# Antibody mutations against PTS sugar transporter subunit IIB

The target is PTS sugar transporter subunit IIB from Actinomycetes: MKILTVCGMGIGTSILLKMNTEKALKALGASADVEASDIGSARGAARTVDIVLISHDLAEQLGDVPAKVIEIQNFLSVDEISQKLAPEV

The starting antibody Fv, numbered sequentially along each chain: VH: EVQLVQSGAEVKKPGESLKISCKGSGYDSEYVFDGWVRQMPGKGLEWMGIIHPARSITRYSPSFQGQVTISADKSITTAYLQWSSLKASDTAMYYCARIIIGQDSYSLYWGQGTLVTVSS VL: DIVMTQTPLSSPVTLGQPASISCRSSQSLLGSYGSYGLSWLQQRPGQPPRLLIYKASNRFSGVPDRFSGSGAGTDFTLKISRVEAEDVGVYYCMQMYSEPATFGGGTKVEIK

Here is the predicted structure of the unmutated complex.
């Protein structure tokens, strides 16, 4: 399973979303490859992943992608990410 | 209170190695990054790269990739910038910058700078 | 890389008069939560930079209210309502929206 994390609040924020997604997966007892991307590269990268976790205000800019898109309101909340990932893992 | 204290000025010769440091407070947060900025004499600011100390994840601006090494020691809240072989063109002021990221905010703090002079 | 273009390069100003500095980005800086990934920095002579404005319009702690930021999309402005002697220095816009972070070329504010 491959997960792409996308956040557009600037340098480092996609890394923080990746990190918190990895924590959520560990808490769920699940395993996935998690990669961070900026919004400019996200549409292309999304073609090779199963899930895109994206900050909610960027989802419209991503457009239609073949992966499942999960919107995150608070990328600092491991609890939110865990709850939204649980059905998919 | 956030304070960043950099190591002192350096006078070096071409070919020598150098490691400068930036000690700060607040490294207990996973939402903190340390960055390095170059300012050549009489010039503007240039972003060199950033490190996430908690995960030791480093990203470099393209023009600095392979030119310097950015590292950190979380246990002493210190970030480092390192050259294996200095050039005269490395003569500049070097600032560390601490970025604290929140959902609704960014905080950005600066060290006092470290002047590096590389000459024969 | 996002290119940040500042104008003017130099802004000589009479004490007590306003100053206005423009910054244009090569692409939109609209980030999460409707904010813009645009900051303004001040570098006084012989000093490190300091943060003035973040998210285009938010004053950082301890910054006097004569400094204000505005703008949207790709066009941003820093205003100093009444320039004081301590405001002499170089001002930079900086984006941290997309990697790598980039700076404008700087605007020198000086007293004429």
């Amino acid at each position: 399973m491959k997960i792409l994390t996308v956040c557009g609040m600037g340098i480092g924020t996609s890394i923080l979303l990746k990190m918190n997604t990895e924590k959520a997966l560990k808490a769920l007892g699940a395993s996935a490859d998690v990669e961070a991307s900026d919004i400019g590269s996200a549409r292309g990268a999304a073609r090779t992943v199963d899930i895109v976790l994206i900050s909610h205000d960027l989802a419209e800019q991503l457009g239609d992608v073949p992966a499942k898109v999960i919107e995150i309101q608070n990328f600092l909340s491991v609890d939110e990410i865990s709850q939204k990932l649980a059905p998919e893992v | 209170e956030v304070q960043l204290v950099q190591s002192g000025a350096e006078v070096k010769k071409p070919g020598e190695s150098l490691k400068i440091s930036c000690k700060g407070s607040g490294y207990d947060s996973e939402y903190v990054f340390d960055g390095w900025v170059r300012q050549m004499p009489g010039k503007g600011l240039e972003w060199m790269g950033i490190i996430h100390p908690a995960r030791s994840i480093t990203r470099y601006s393209p023009s600095f990739q392979g030119q310097v090494t950015i590292s950190a020691d979380k246990s002493i809240t210190t970030a480092y910038l390192q050259w294996s072989s200095l050039k005269a063109s490395d003569t500049a002021m070097y600032y560390c910058a601490r970025i604290i990221i929140g959902q609704d905010s960014y905080s950005l703090y600066w060290g006092q700078g470290t002047l590096v002079t590389v000459s024969s | 890389d996002i290119v940040m273009t500042q104008t003017p390069l130099s802004s000589p100003v009479t004490l007590g008069q306003p100053a206005s500095i423009s910054c244009r980005s090569s692409q939109s800086l609209l980030g999460s939560y409707g904010s813009y990934g645009l900051s303004w920095l001040q570098q006084r002579p012989g000093q490190p930079p300091r943060l003035l404005i973040y998210k285009a319009s938010n004053r950082f702690s301890g910054v006097p209210d004569r400094f204000s930021g505005s703008g949207a999309g790709t066009d941003f402005t820093l205003k100093i309502s009444r320039v004081e002697a301590e405001d002499v220095g170089v001002y930079y816009c900086m984006q941290m929206y997309s990697e790598p972070a980039t700076f404008g070329g700087g605007t020198k504010v000086e007293i004429k």

Every structure and binding outcome here comes from computational prediction, not measurement.

## Trial 1

Problem: What follows from heavy-chain E to I at position 30, I to M at 101 and Y to N at 106?

Solution: The variant is a poorer predicted binder than the start, which remains the running best. It cannot be placed reliably. Isoleucine cannot keep heavy-chain E30's salt bridge to target K23, one possible cause.

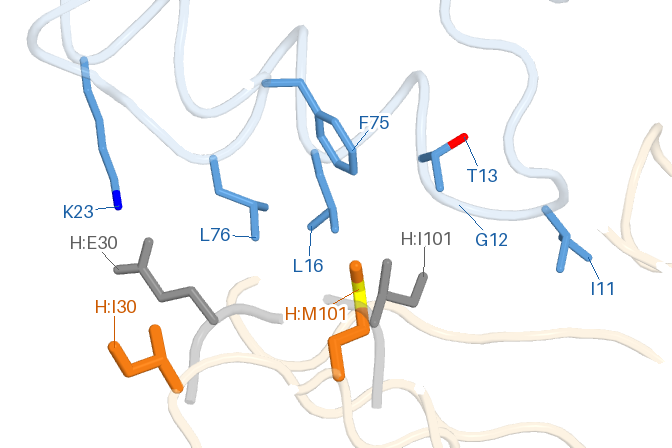
Heavy-chain I to M at 101 and E to I at 30, overlaid on the earlier pose, with old side chains gray, new ones orange and target residues, including L16 and K23, blue. In every panel, a dashed line is a polar contact in that particular model; a bond that most other predictions lack is treated as absent in the text.

## Trial 2

Problem: How do heavy-chain F to K at position 33 and G to W at 102 fare with light-chain S to R at 32?

Solution: They are predicted to be deleterious, leaving the binding mode uncertain. Heavy-chain F33 lay against target G12, I15 and L16, and light-chain S32 against target M9. These nonpolar surfaces may disfavor the new charges.

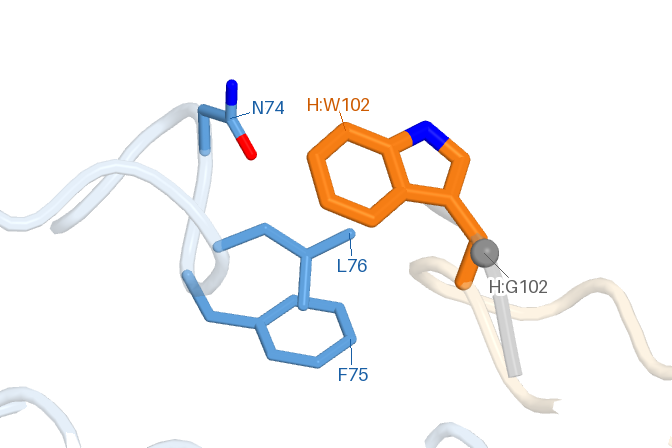
Heavy-chain G to W at 102, overlaid on the earlier pose near target N74, F75 and L76.

## Trial 3

Problem: What does heavy-chain R to T at position 55 do?

Solution: The variant is far superior by the score and becomes the running best. Threonine still touches target M19 but gives up the salt bridge to E22. Heavy-chain H52 now reaches target L16, and heavy-chain I57 reaches target K18, suggesting that a shorter side chain lets the loop settle against this helix.

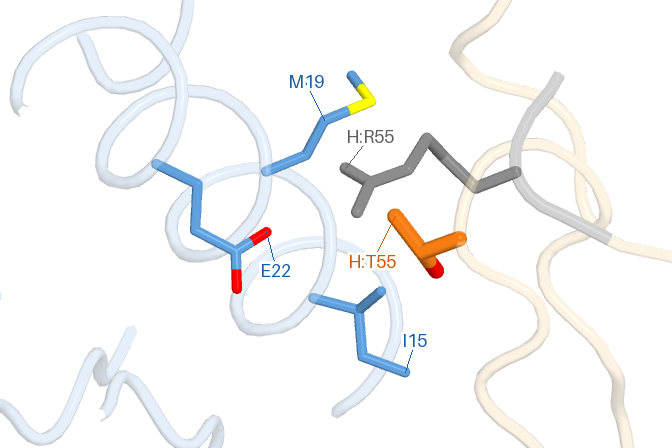
Heavy-chain R to T at 55, with target I15, M19 and E22.

## Trial 4

Problem: What about heavy-chain Y to V at position 31 and F to M at 33, plus light-chain Y to I at 97?

Solution: This is a poorer predicted binder. Methionine preserves phenylalanine's contacts, but valine loses target M19 and L76. Isoleucine trades target I39 and a hydrogen bond to Q61 for contact with G8. Losing the tyrosines' reach may be the cost.

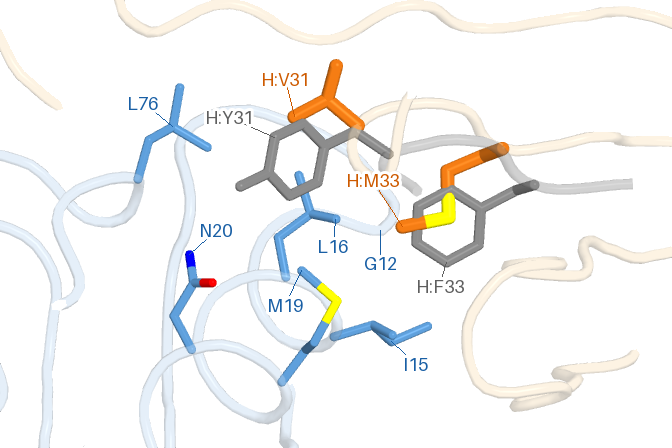
Heavy-chain F to M at 33 and Y to V at 31, with target I15, L16, M19 and L76.

## Trial 5

Problem: How does heavy-chain T to P at position 55 fare?

Solution: It is predicted to be strongly deleterious, and no dependable pose emerges. Threonine rested on target M19; proline, which restricts the backbone and lacks an amide hydrogen, may distort the loop.

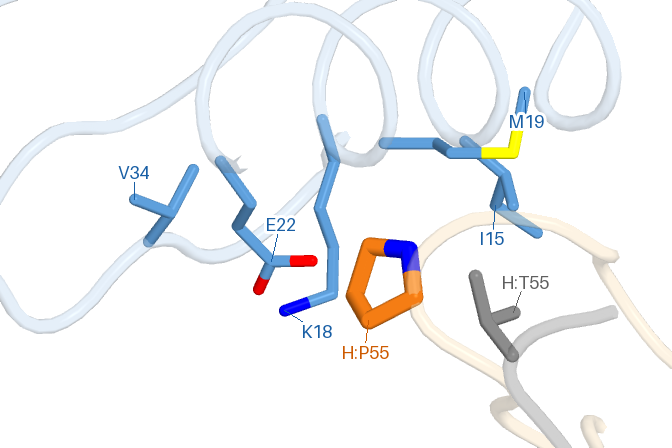
Heavy-chain T to P at 55, overlaid on the earlier pose near target K18, M19 and E22.

## Trial 6

Problem: What follows from heavy-chain E to L at position 30 and Y to M at 31, with light-chain Y to H at 97?

Solution: The result is far inferior by the score. The old residues contacted target L16, M19, K23, I39, Q61 and L76. With the new complex uncertain, the damage cannot be traced to any one contact.

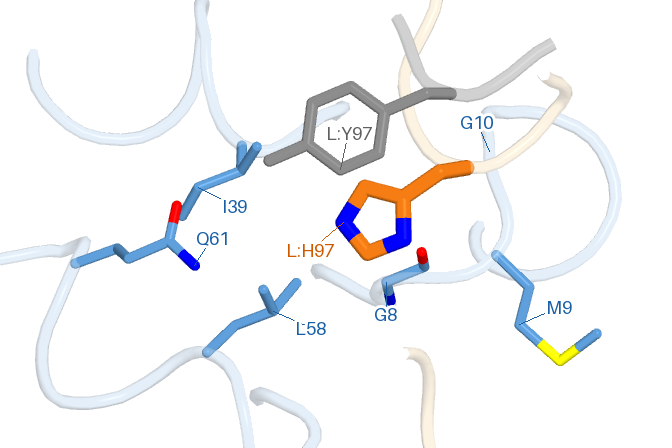
Light-chain Y to H at 97, with target I39, L58 and Q61.

## Trial 7

Problem: What does heavy-chain G to L at position 102 do?

Solution: It is predicted to be neutral and is not carried forward. Glycine only grazes target M9, F75 and L76, and leucine finds no consistent contact, so the added hydrophobic surface apparently goes unused.

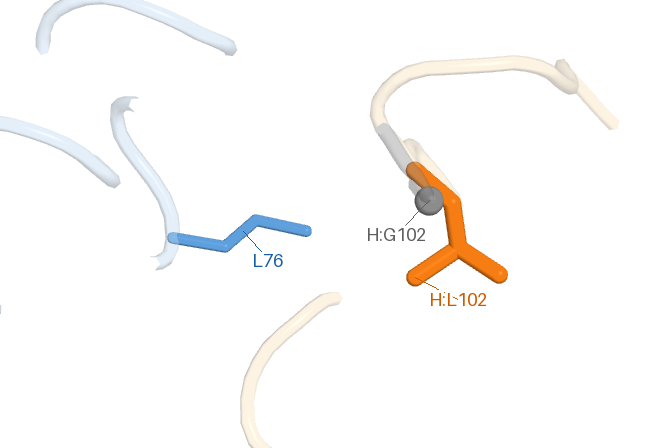
Heavy-chain G to L at 102, with target L76.

## Trial 8

Problem: How do heavy-chain F to L at position 33 and Q to L at 103 fare with light-chain Y to K at 97?

Solution: They give a much better predicted binder, the new running best. Heavy-chain L103 keeps target N74 and adds F75, a suitable partner for a nonpolar side chain. Heavy-chain L33 retains only target G12, while light-chain K97 leaves target I39 but still hydrogen-bonds to Q61. Heavy-chain W47 and I50 regain target I11, and heavy-chain Y31 gains a hydrogen bond to target N20. No single mutation can be credited.

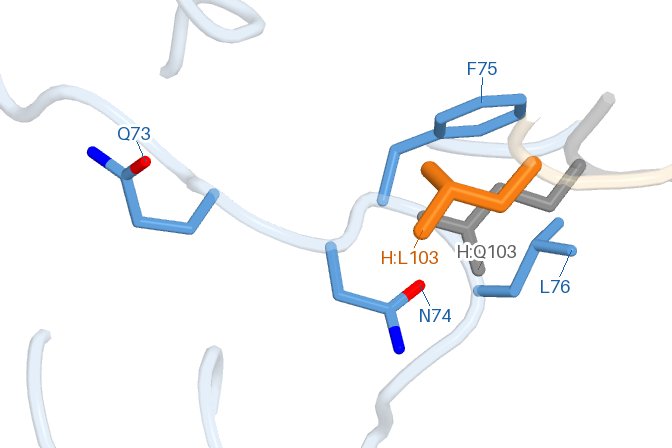
Heavy-chain Q to L at 103, with target N74 and F75.

## Trial 9

Problem: What about heavy-chain I to Q at position 57, plus light-chain K to I at 55 and S to Y at 98?

Solution: The combination is inferior by the score. Glutamine adds a hydrogen bond to target K18, and tyrosine one to Q61. However, light-chain L30 and S32 lose theirs to target Q61 and S55, and heavy-chain T55 leaves target M19. These losses may outweigh the gains.

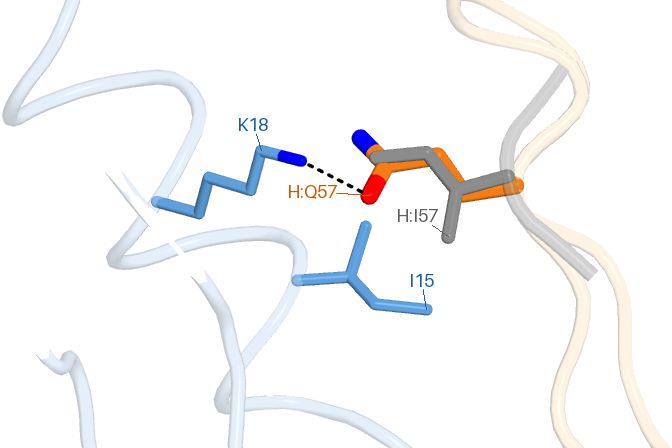
Heavy-chain I to Q at 57, with target I15 and K18.

## Trial 10

Problem: What follows from heavy-chain I to L at position 99, with light-chain G to L at 31 and E to D at 99?

Solution: A much poorer predicted binder results. Light-chain L31 reaches target M9, but the backbone hydrogen bond from light-chain position 99 to target D38 disappears. Heavy-chain W47 and I50 also lose target I11, suggesting a looser fit around that loop.

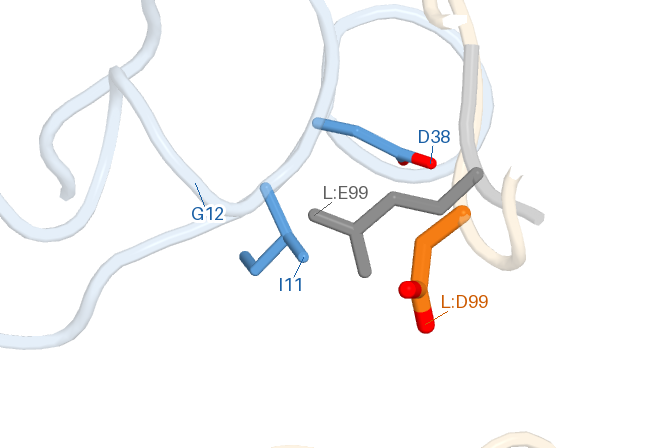
Light-chain E to D at 99, with target I11, G12 and D38.

## Trial 11

Problem: How do heavy-chain A to M at position 54, I to M at 57 and L to T at 103 fare?

Solution: Together they are predicted to be strongly deleterious. Neither methionine adds a lasting contact, and the smaller, more polar threonine loses target F75 and only brushes N74 and L76. That lost packing is a plausible contributor, though it is not isolated.

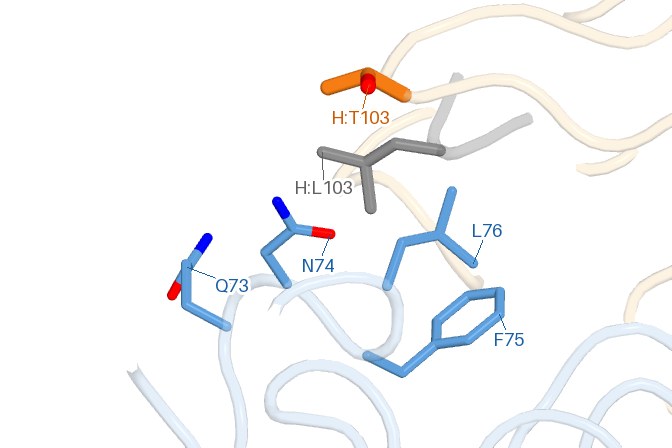
Heavy-chain L to T at 103, with target N74, F75 and L76.

## Trial 12

Problem: What about heavy-chain A to P at position 54 and L to P at 103, plus light-chain Y to D at 33?

Solution: The variant is inferior by the score. Heavy-chain P103 touches target L76 instead of N74 and F75. Aspartate keeps target M9 but loses tyrosine's contacts with H56 and Q73, including a hydrogen bond. Thinner coverage of these target loops may explain the decline.

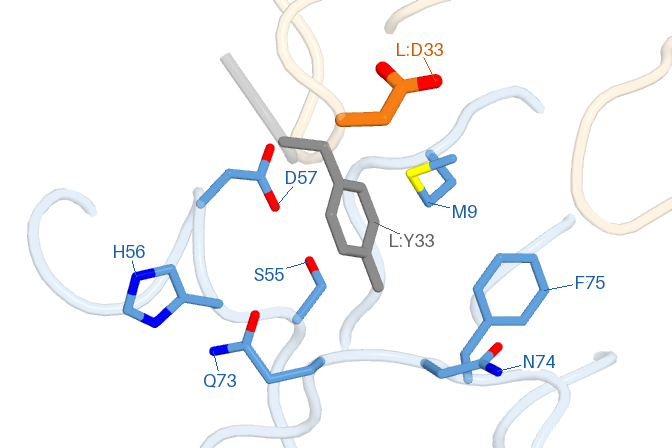
Light-chain Y to D at 33, with target M9, H56 and Q73.

## Trial 13

Problem: What does heavy-chain I to D at position 57 do?

Solution: It is predicted to be deleterious. Aspartate forms a salt bridge with target K18, but heavy-chain I50 loses target I11, and light-chain hydrogen bonds to target H56 and Q61 disappear. Placing a charge against nonpolar target I15 may cost more than the bridge returns.

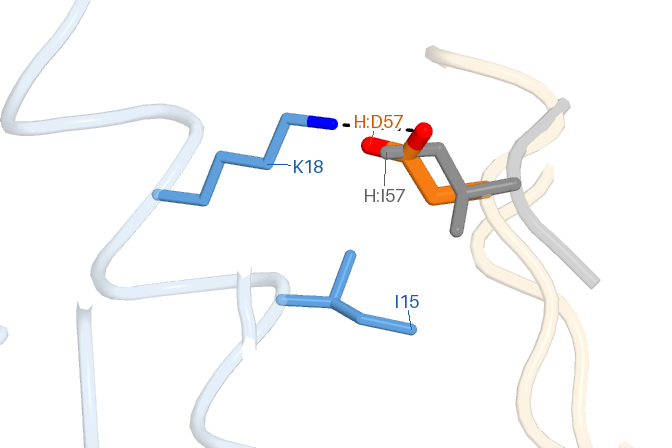
Heavy-chain I to D at 57, with target I15 and K18.

## Trial 14

Problem: How does light-chain E to D at position 99 fare alone?

Solution: It yields a poorer predicted binder. Aspartate keeps glutamate's contacts with target I11 and D38, so these do not explain the result. The shorter side chain may act indirectly: heavy-chain W47 loses target I11, and heavy-chain R59 moves from target I15 to I11.

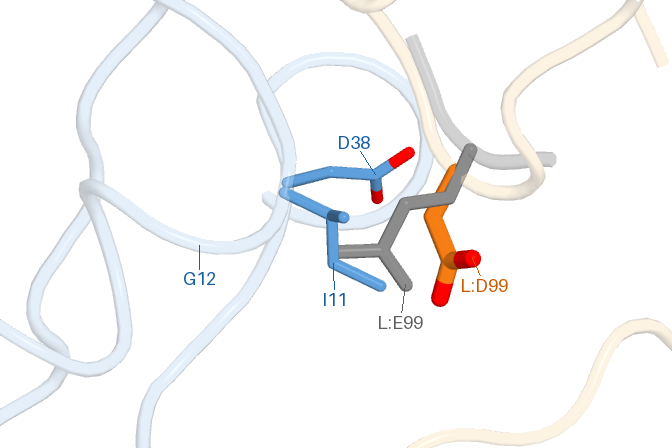
Light-chain E to D at 99, with target I11, G12 and D38.

## Trial 15

Problem: What does light-chain M to T at position 96 do?

Solution: The variant is inferior by the score. Threonine still touches target I11, but the backbone hydrogen bond moves from I11 to G10, and light-chain E99 loses target I11. The short, branched side chain may seat this target loop differently.

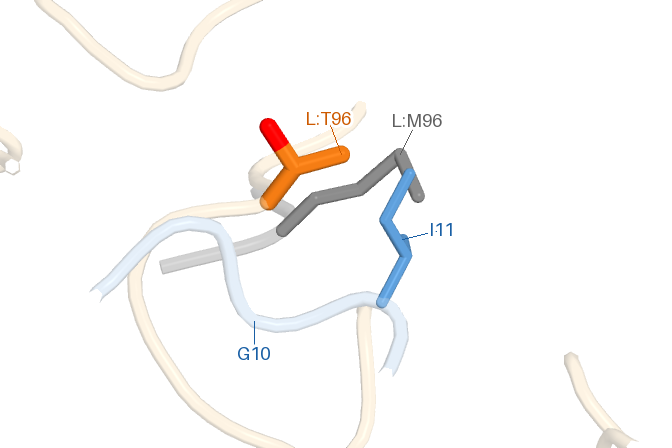
Light-chain M to T at 96, with target G10 and I11.

## Trial 16

Problem: What follows from combining light-chain Y to D at position 33, M to T at 96 and E to D at 99?

Solution: The set is predicted to be strongly deleterious. The pose shifts, light-chain D33 holds none of tyrosine's contacts, and heavy-chain I101 loses target T13 and F75. New hydrogen bonds to the backbone of target G10, I11 and G12 apparently fail to compensate.

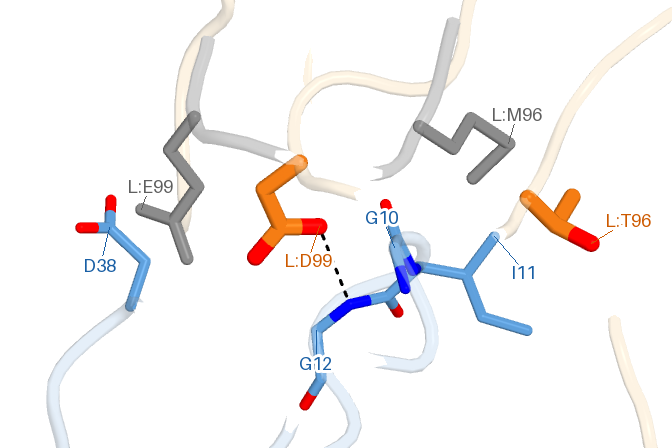
Light-chain E to D at 99 and M to T at 96, with target G10, I11, G12 and D38.

## What this target wants

The overall best comes from trial 8: VH: EVQLVQSGAEVKKPGESLKISCKGSGYDSEYVLDGWVRQMPGKGLEWMGIIHPATSITRYSPSFQGQVTISADKSITTAYLQWSSLKASDTAMYYCARIIIGLDSYSLYWGQGTLVTVSS VL: DIVMTQTPLSSPVTLGQPASISCRSSQSLLGSYGSYGLSWLQQRPGQPPRLLIYKASNRFSGVPDRFSGSGAGTDFTLKISRVEAEDVGVYYCMQMKSEPATFGGGTKVEIK

It carries heavy-chain F to L at 33, R to T at 55 and Q to L at 103, plus light-chain Y to K at 97. It is a much better predicted binder than the start, with a moderately confident interface.

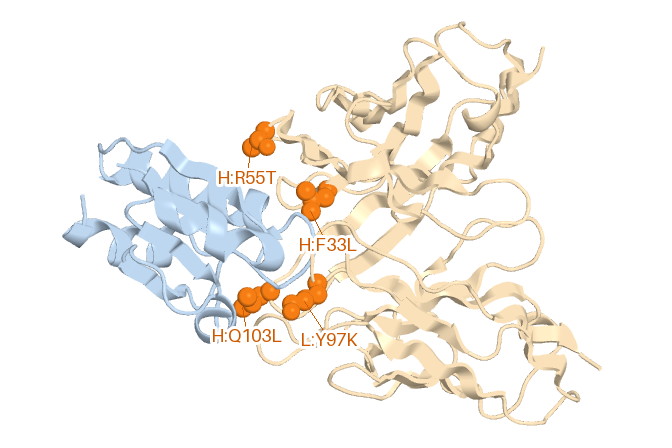
The final complex, with the target pale blue, the binder pale orange and side chains that differ from the start as orange spheres.

The predictions favor hydrophobic cover for target I11 (heavy-chain W47 and I50, light-chain M96) and target F75 (heavy-chain I101 and L103). Along the target helix from I15 to K23, they favor a heavy chain with compact T55, nonpolar I57, aromatic Y31 and acidic E30. In the light chain, they favor glutamate's length at 99, aromatic Y33 against target H56 and Q73, and hydrogen-bonding side chains at 32 and 97. Of these preferences, only those at heavy-chain 55 and 57 and light-chain 96 and 99 rest on single mutations.

The predictions disfavor arginine or proline at heavy-chain 55, aspartate at heavy-chain 57 or light-chain 99, and threonine at light-chain 96. They also caution against gaining a salt bridge or hydrogen bond at the expense of existing packing.